# A nanobody against a helical face of an HPt domain

A glutamate on a short loop marks one edge of an otherwise largely helical site on the target, an HPt domain-containing protein from Mongoliitalea. Other acidic residues lie near it, while leucines and phenylalanines give the adjoining helices a nonpolar surface.

Target sequence: MPINLNIIDVLAEGDIEFKNELVTALYNSLNEFKERYILGAREHDMAAIQEIRHKVKPSLSLFEMHELTRIVYEGKAILEENGFSPEFRDHLILFRQQVDQAIAYIKPLVEA

Starting nanobody: QVQLQESGGGLVQPGGSLRLSCAASGLLRQEKENSWYRQAPGKERELVATTSEFAKEMQYADSVKGRFTISRDNAKNTVSLQMNSLKPEDTAVYYCNLATSHLSVLQVYWGQGTQVTVSS

The two are predicted to dock like this:
């Protein structure tokens, strides 16, 4: 699963308003991550990518988003070794797929 | 910038007690969820205790219920974990976590961890 949603239930136990706030906040964080990462890649801005990666990493860890985390670290290595290369472009395809899966996974909880 | 610092870990004999503290610096007034997690060598990280300004409840892992108590001191911006009747299986690195929403965007912070070792 792309997100361990049980973490949200544990944190919010018995408080539906707080659960809704956490779900909405995580959803917004993932959309921000996608937008800033892709924009940084488009503009060849390594610092922007590093900044959004740093901002989101604690949340990826808390919600046990292991696949997205793995792909994000692979992208970091590619950038550090090869820059904005064809290999990094291939990474962006995987990144987009994985972040979109995570967004789609949580989106029904925001709209419910 | 919010920073979390754990303290109070150490070596203790079975049956002993320790009190962990987590100090947050740079945090503005926001509703927040504070948690303690632990990770033993070769094991997955597990939630130990959580407290919420929002939910106004404390939650504990079954393995620590009745032995551990989470508490918050808002005046000092700290969260503590009182650990009594410690067992060798409580040996782990303990991590403080803070989750909060700012402008409807999630912000999560982790401490660097403090070692607790329960051994004869």
């Amino acid at each position: 699963m792309p997100i361990n949603l049980n973490i949200i239930d544990v944190l919010a136990e018995g408080d539906i308003e707080f659960k809704n706030e956490l779900v909405t906040a995580l959803y917004n964080s993932l959309n921000e991550f996608k937008e800033r990462y892709i924009l940084g890649a488009r503009e060849h801005d390594m610092a922007a990518i590093q900044e959004i990666r740093h901002k989101v990493k604690p949340s990826l860890s808390l919600f046990e988003m292991h696949e997205l985390t793995r792909i994000v670290y692979e992208g970091k290595a590619i950038l550090e070794e090869n820059g904005f290369s064809p290999e990094f472009r291939d990474h962006l395809i995987l990144f987009r797929q994985q972040v979109d899966q995570a967004i789609a996974y949580i989106k029904p909880l925001v709209e419910a | 910038q919010v920073q979390l610092q754990e303290s109070g870990g150490g070596l203790v004999q079975p049956g002993g007690s320790l009190r962990l503290s987590c100090a947050a610096s740079g945090l503005l007034r926001q509703e927040k969820e504070n948690s303690w997690y632990r990770q033993a060598p070769g094991k997955e990280r597990e939630l130990v205790a959580t407290t919420s300004e929002f939910a106004k409840e404390m939650q504990y892992a079954d393995s620590v219920k009745g032995r551990f108590t989470i508490s918050r001191d808002n005046a000092k911006n700290t969260v503590s974990l009182q650990m009594n009747s410690l067992k060798p299986e409580d040996t782990a690195v303990y991590y403080c976590n803070l989750a909060t929403s700012h402008l409807s965007v999630l912000q999560v912070y982790w401490g660097q961890g403090t070692q607790v070792t329960v051994s004869s």

All structures and binding outcomes described here are predictions, with no affinity measurements behind them. Numbering runs sequentially along each chain and follows no antibody scheme. Residues belong to the nanobody unless marked as the target's. Each step mutates the template, meaning the best design so far, and is judged against it.

## The acidic edge and the helical face

In step 1, F54R is predicted to make the nanobody bind better. The CDR2 phenylalanine rests against target D15 and F18. Arginine keeps the contact with target F18 and forms salt bridges to target D15 and E21, so its long stem and charged tip appear to suit an aromatic ring bordered by acids. Although S101 loses touch with target E21, R54 enters the template.

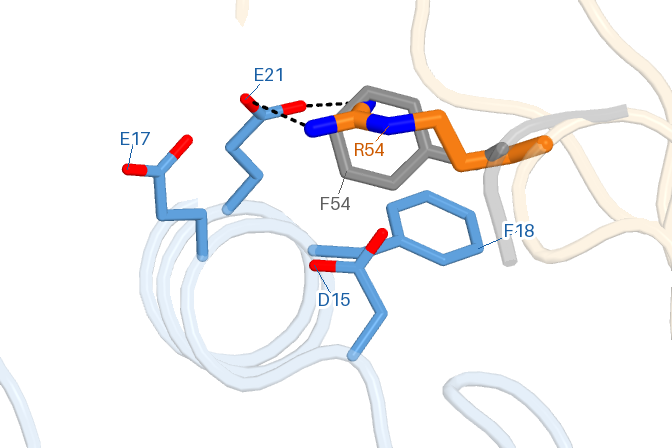
F54R beside target D15, F18 and E21, with the old side chain gray, the new one orange and target residues blue. Throughout, dashed lines are the polar contacts of just the one model drawn; the text goes by what most predictions agree on, which may be fewer bonds.

The S52R/L106I variant of step 2, modelled with the target, seems a far weaker binder. In the template, S52 lies against target E13, while L106 in CDR3 contacts target A25 and F63 and hydrogen-bonds through its backbone to target S29. The variant cannot be placed reliably, so neither the bulk of arginine nor the branching of isoleucine can be singled out.

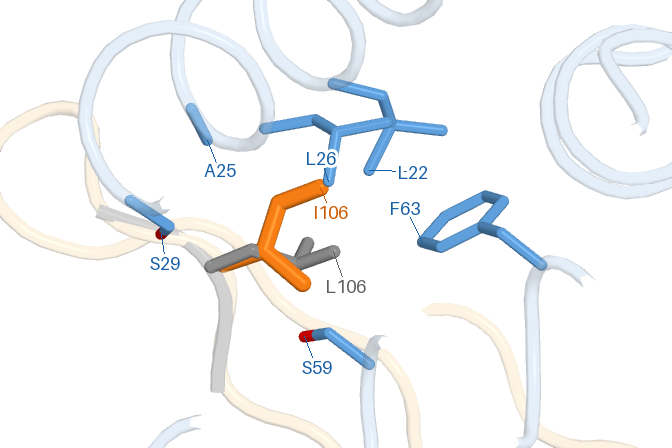
L106I among target A25, L26, S29 and F63.

In step 3, S35G/S104V leaves the predicted hold much looser. Glycine gives up a marginal contact with target L11, while valine retains the backbone hydrogen bond to target N28 and adds packing against target T24. Elsewhere, R45 loses its bond to the backbone of target S61 and L106 leaves target F63, suggesting that the nanobody sits differently.

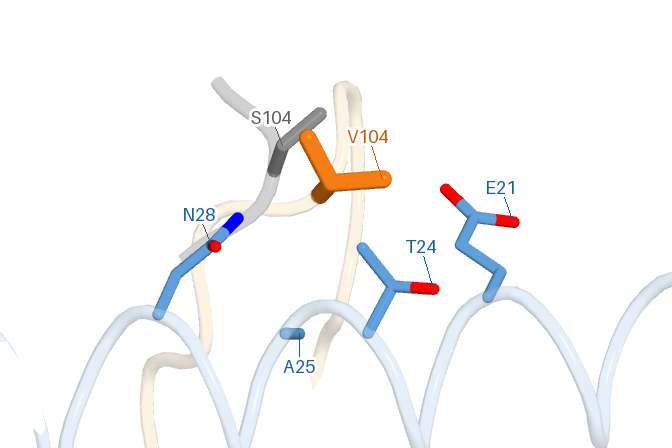
S104V near target T24, A25 and N28.

Step 4, S52K/Y109G, is computed to be a probable large impairment. It replaces the serine against target E13 and a tyrosine that only grazes target P58. No dependable complex emerges, so crowding by lysine and loosening of CDR3 by glycine remain conjectures.

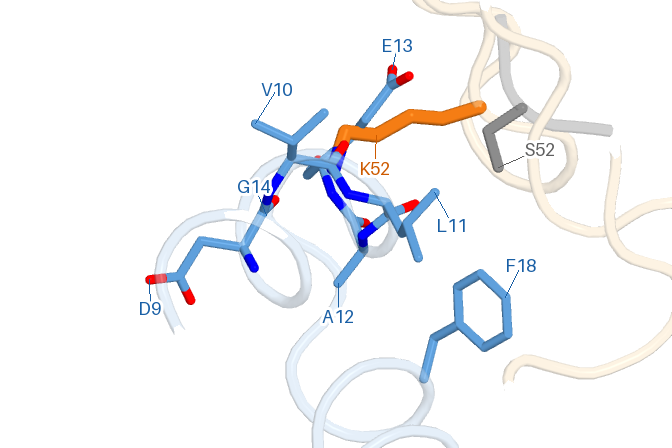
S52K, with the variant laid onto the template's pose, near target L11, A12, E13 and F18.

## CDR2 at the target loop and CDR3 on the helices

In step 5, T50N/E57S makes the nanobody bind better in the model. N50 preserves threonine's contact with target V10 and adds a hydrogen bond to target E13. E57 holds a negative charge close to that same glutamate, whereas S57 hydrogen-bonds to it. Exchanging repulsion for neutral donors plausibly explains the gain, and the two mutations are carried forward together.

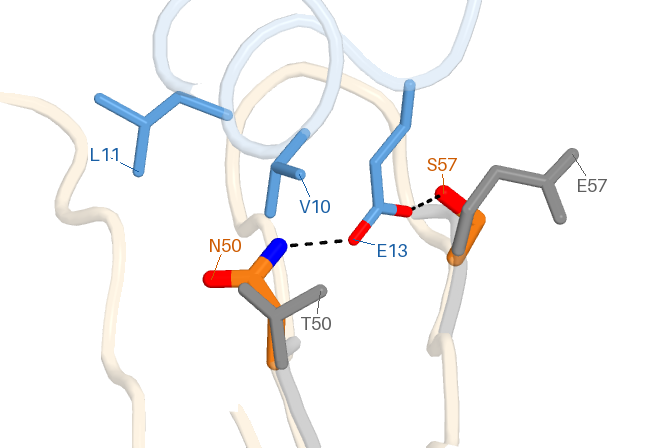
T50N/E57S beside target V10, L11 and E13.

The modelled T51L/L106Y variant of step 6 appears to be a much weaker binder. T51 scarcely reaches target E13, but L106 nestles among target A25, L26 and F63. Tyrosine may be too large there, although the variant has no reliable placement and T51L could also contribute.

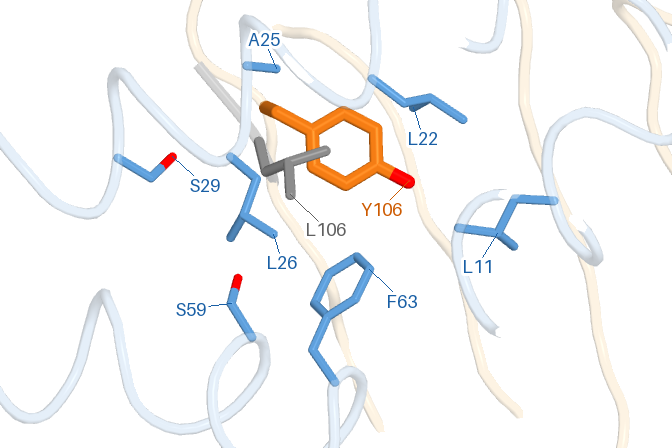
L106Y, superposed on the template's pose, among target A25, L26 and F63.

S52M/Q59V, in step 7, greatly loosens the expected hold. Residue 52 trades its contact with target E13 for target D15 and F18. Valine still touches target E13 but cannot reproduce glutamine's hydrogen bonds to that residue and to the backbone of target V10, against which N50 also stops packing. Nonpolar contact seems a poor substitute for this polar network.

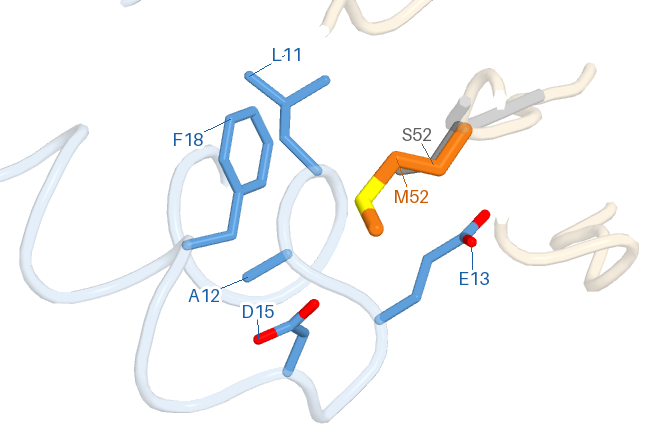
S52M near target E13, D15 and F18.

For S52N/R54Y, step 8 predicts a probable impairment. N52 exchanges packing against target E13 for hydrogen bonds to the backbone of target L11 and A12. Y54 merely brushes target D15, giving up arginine's salt bridges and its contact with target F18, while L47 and N50 slip off target V10. The new bonds apparently do not repay these losses.

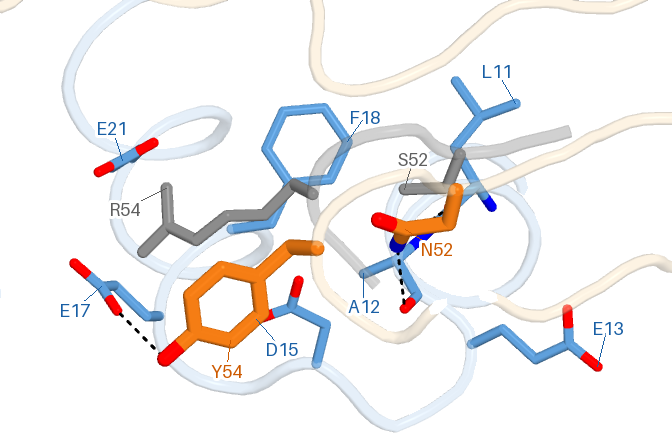
S52N/R54Y with target L11, A12, D15, F18 and E21.

In step 9, N97G/L106M is predicted to make binding far worse. Glycine loses a faint contact with target L62. Methionine keeps leucine's nonpolar partners and also reaches target L22, but the backbone hydrogen bond to target S29 disappears. Both replacements are more flexible, which may cost more than the added packing returns.

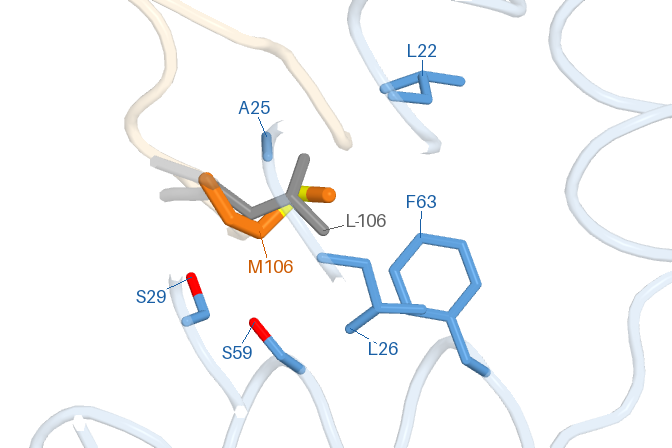
L106M among target L22, A25, L26, S29 and F63.

The S57D/L106D variant of step 10 seems, as modelled, a far weaker binder, and it finds no well-defined position on the target. D57 would restore an acid where serine bonds to target E13, and D106 would bury a charge against target A25, L26 and F63. Either could account for the result.

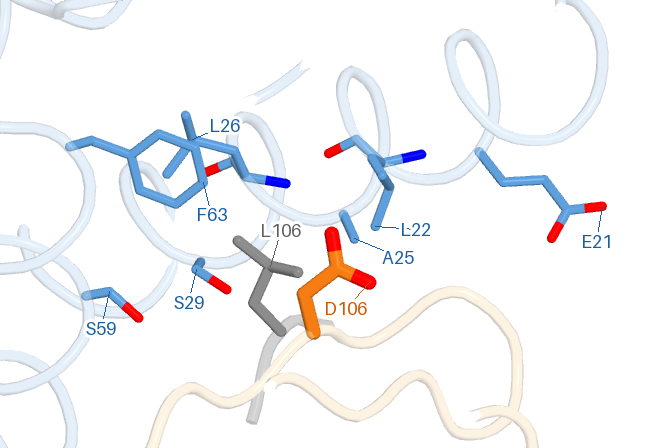
L106D, laid onto the template's pose, near target A25, L26 and F63.

## The periphery and the flanks of the loops

In step 11, E31K leaves the computed hold much looser. Neither side chain at this CDR1 position touches the target consistently. Elsewhere, hydrogen bonds from R45, N50 and S104 to target S61, E13 and N28, respectively, vanish, while Y37 and E44 gain contacts around target L62, E64 and H66. The local contacts do not explain this rearrangement.

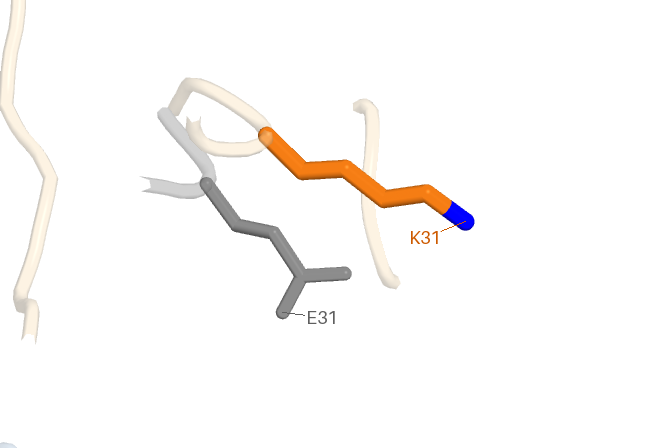
E31K, with no target residue close enough to draw.

Step 12, V105L/V108Y, is a likely severe impairment in the prediction. The template's V105 touches target S29, and V108 fits against target P58, S59 and L62. Tyrosine might overfill the latter site, but no trustworthy complex is obtained and this step cannot separate the mutations.

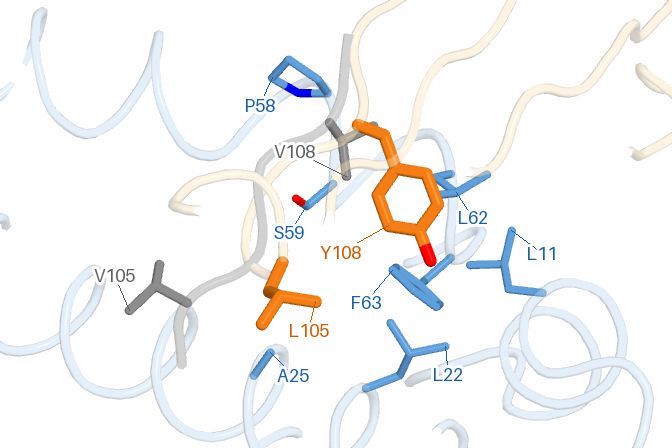
V105L/V108Y, superposed on the template's pose, with target A25, P58, S59 and L62.

In step 13, N50E/T51R is expected to make the nanobody bind far worse. E50 only skims target V10 and L11 and loses asparagine's hydrogen bond to target E13, while R51 lacks even threonine's slight contact with that glutamate. Replacing a donor with an acid near another acid is a plausible cause.

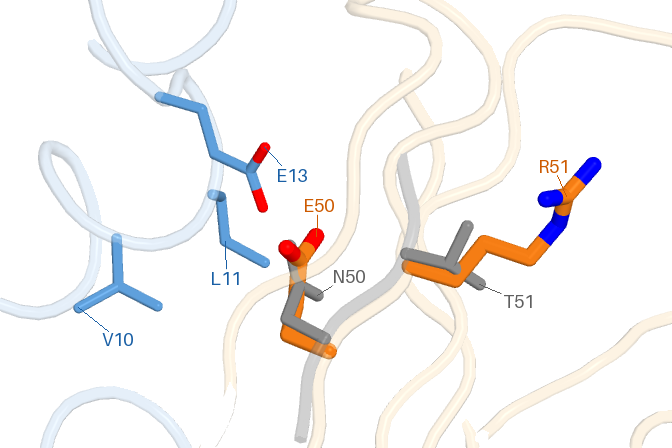
N50E/T51R near target V10, L11 and E13.

The E53I variant modelled in step 14 is seemingly a weaker binder. Residue 53 has no steady partner on the target before or after. N50 stops packing against target V10, so any effect is presumably indirect.

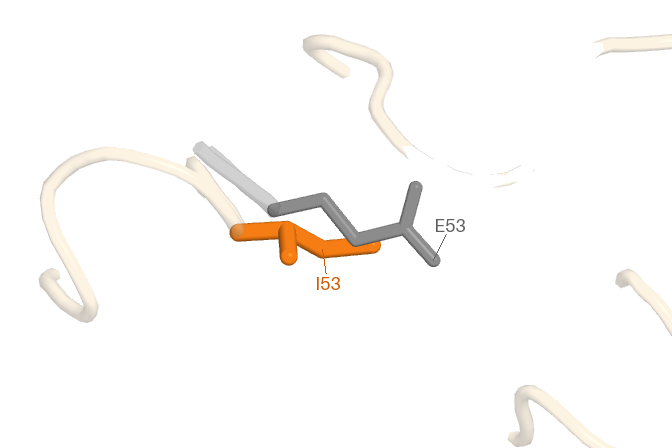
E53I, with no target residue within drawing range.

S104G/V105L, in step 15, tightens the predicted hold. Glycine maintains the backbone hydrogen bond to target N28, which needs no side chain, and leucine extends valine's contact with target S29 to target N28 as well. The longer reach may help, though neither mutation is tested alone. Both join the template, and the result shifts suspicion in step 12 toward V108Y.

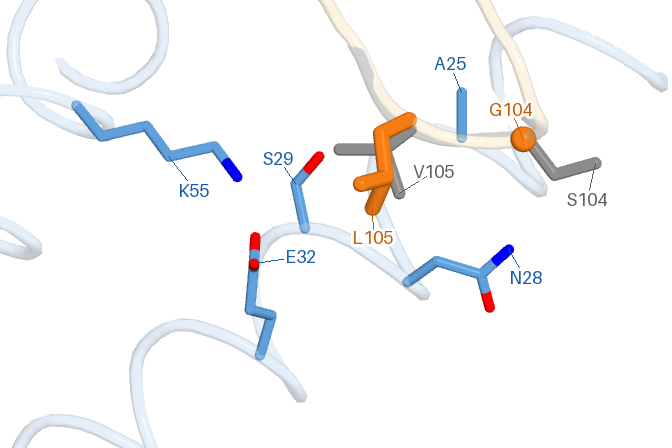
S104G/V105L beside target A25, N28, S29 and E32.

## Around target F18 and E21

Step 16, E33W/S52G, is computed as a probable major impairment. E33 in CDR1 lies against target L11 and F18, whereas tryptophan touches only the latter, and glycine abandons serine's contact with target E13. R54 also loses target F18, and W110 loses target S61, suggesting a wider disturbance.

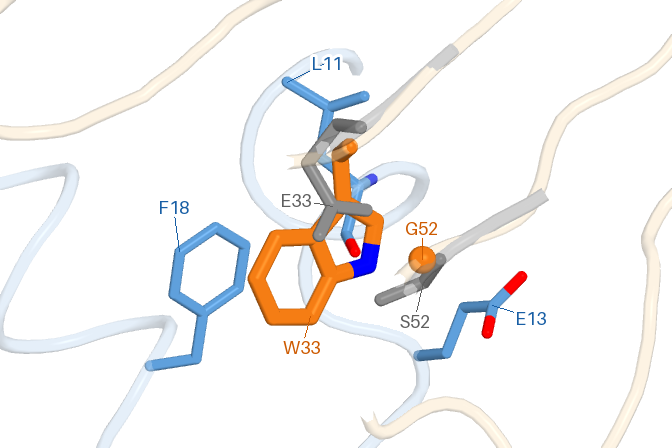
E33W/S52G with target L11, E13 and F18.

In step 17, E33W alone makes predicted binding worse. The indole covers target L11 and F18 and additionally reaches target L22, yet N50 loses its packing against target V10 and Q59 its bond to that residue's backbone. The large ring may displace CDR2. Because the loss is milder than in step 16, S52G probably adds a penalty there.

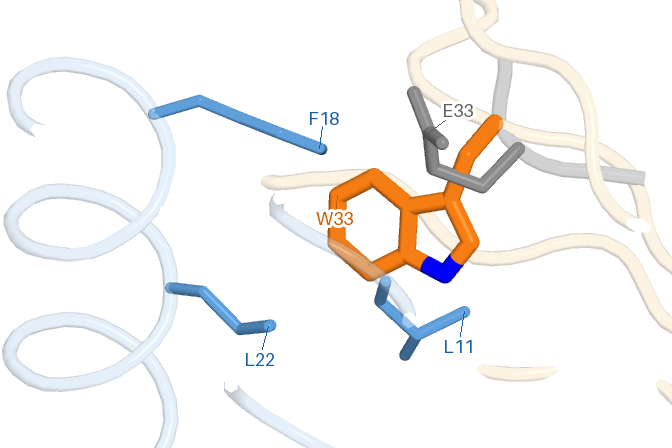
E33W against target L11, F18 and L22.

The T51K/S101V variant of step 18, modelled in complex, seems a stronger binder. S101 hardly reaches target E21 and A25, whereas valine packs against both. K51 stays as marginal to target E13 as threonine, but the backbone of M58 gains a hydrogen bond to that glutamate. Better filling beneath CDR3 and an adjustment of CDR2 may both contribute, and the template takes both mutations.

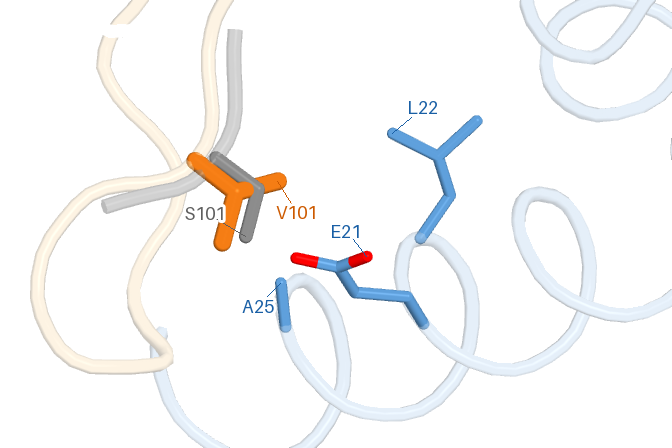
S101V beside target E21, L22 and A25.

Step 19 applies E53I to this template, and the prediction is a probable impairment. Again neither side chain engages the target. N50 loses a bond to the backbone of target V10, and S52 and M58 lose their contacts with target E13. Together with step 14, this suggests that E53 helps to maintain the shape of CDR2.

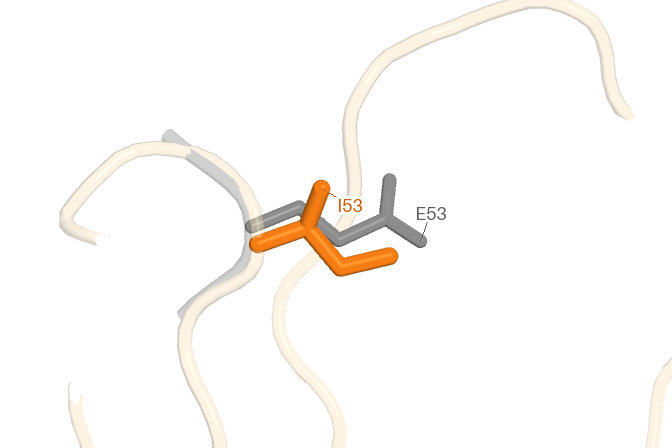
E53I in the updated template, with no target residue near enough to show.

## The interface as a whole

The best design is that of step 18, carrying T50N/T51K/F54R/E57S/S101V/S104G/V105L. It is predicted to bind far better than the starting nanobody, and its interface is modelled with confidence.

Final sequence: QVQLQESGGGLVQPGGSLRLSCAASGLLRQEKENSWYRQAPGKERELVANKSERAKSMQYADSVKGRFTISRDNAKNTVSLQMNSLKPEDTAVYYCNLATVHLGLLQVYWGQGTQVTVSS

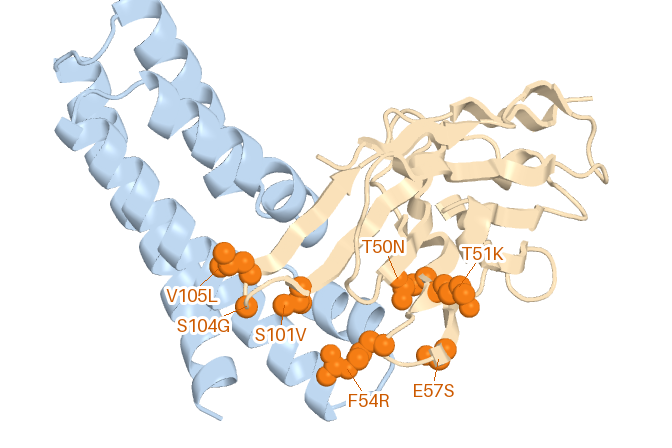
The final complex, with the target pale blue, the nanobody pale orange and side chains that differ from the start as orange spheres.

At the acidic edge, the predictions favor neutral polar residues around target E13: N50 and S57 as hydrogen-bond donors and a small serine at 52, supported by backbone bonds from M58 and Q59. They also favor arginine at 54, which in the final model lies against target F18 and pairs with target E21.

On the helices, they favor moderately sized aliphatic side chains. V101 meets target E21 and A25, L105 meets target N28 and S29, L106 sits among target A25, L26 and F63, and V108 covers target P58, S59 and L62. The backbones of G104 and L106 add hydrogen bonds. E33 rests on target L11 and F18 and L47 on target V10, while framework residues Y37, R45 and W110 hold the stretch from target P58 to E64.

The predictions argue against acids at 50 or 57, tryptophan at 33, and the mutations E31K and E53I, even though those two positions lack steady target contacts. Every variant that replaces S52, L106 or V108 also fares worse, although always alongside a second mutation. Overall, added contact tends to be favored when the existing hydrogen bonds and packing survive it.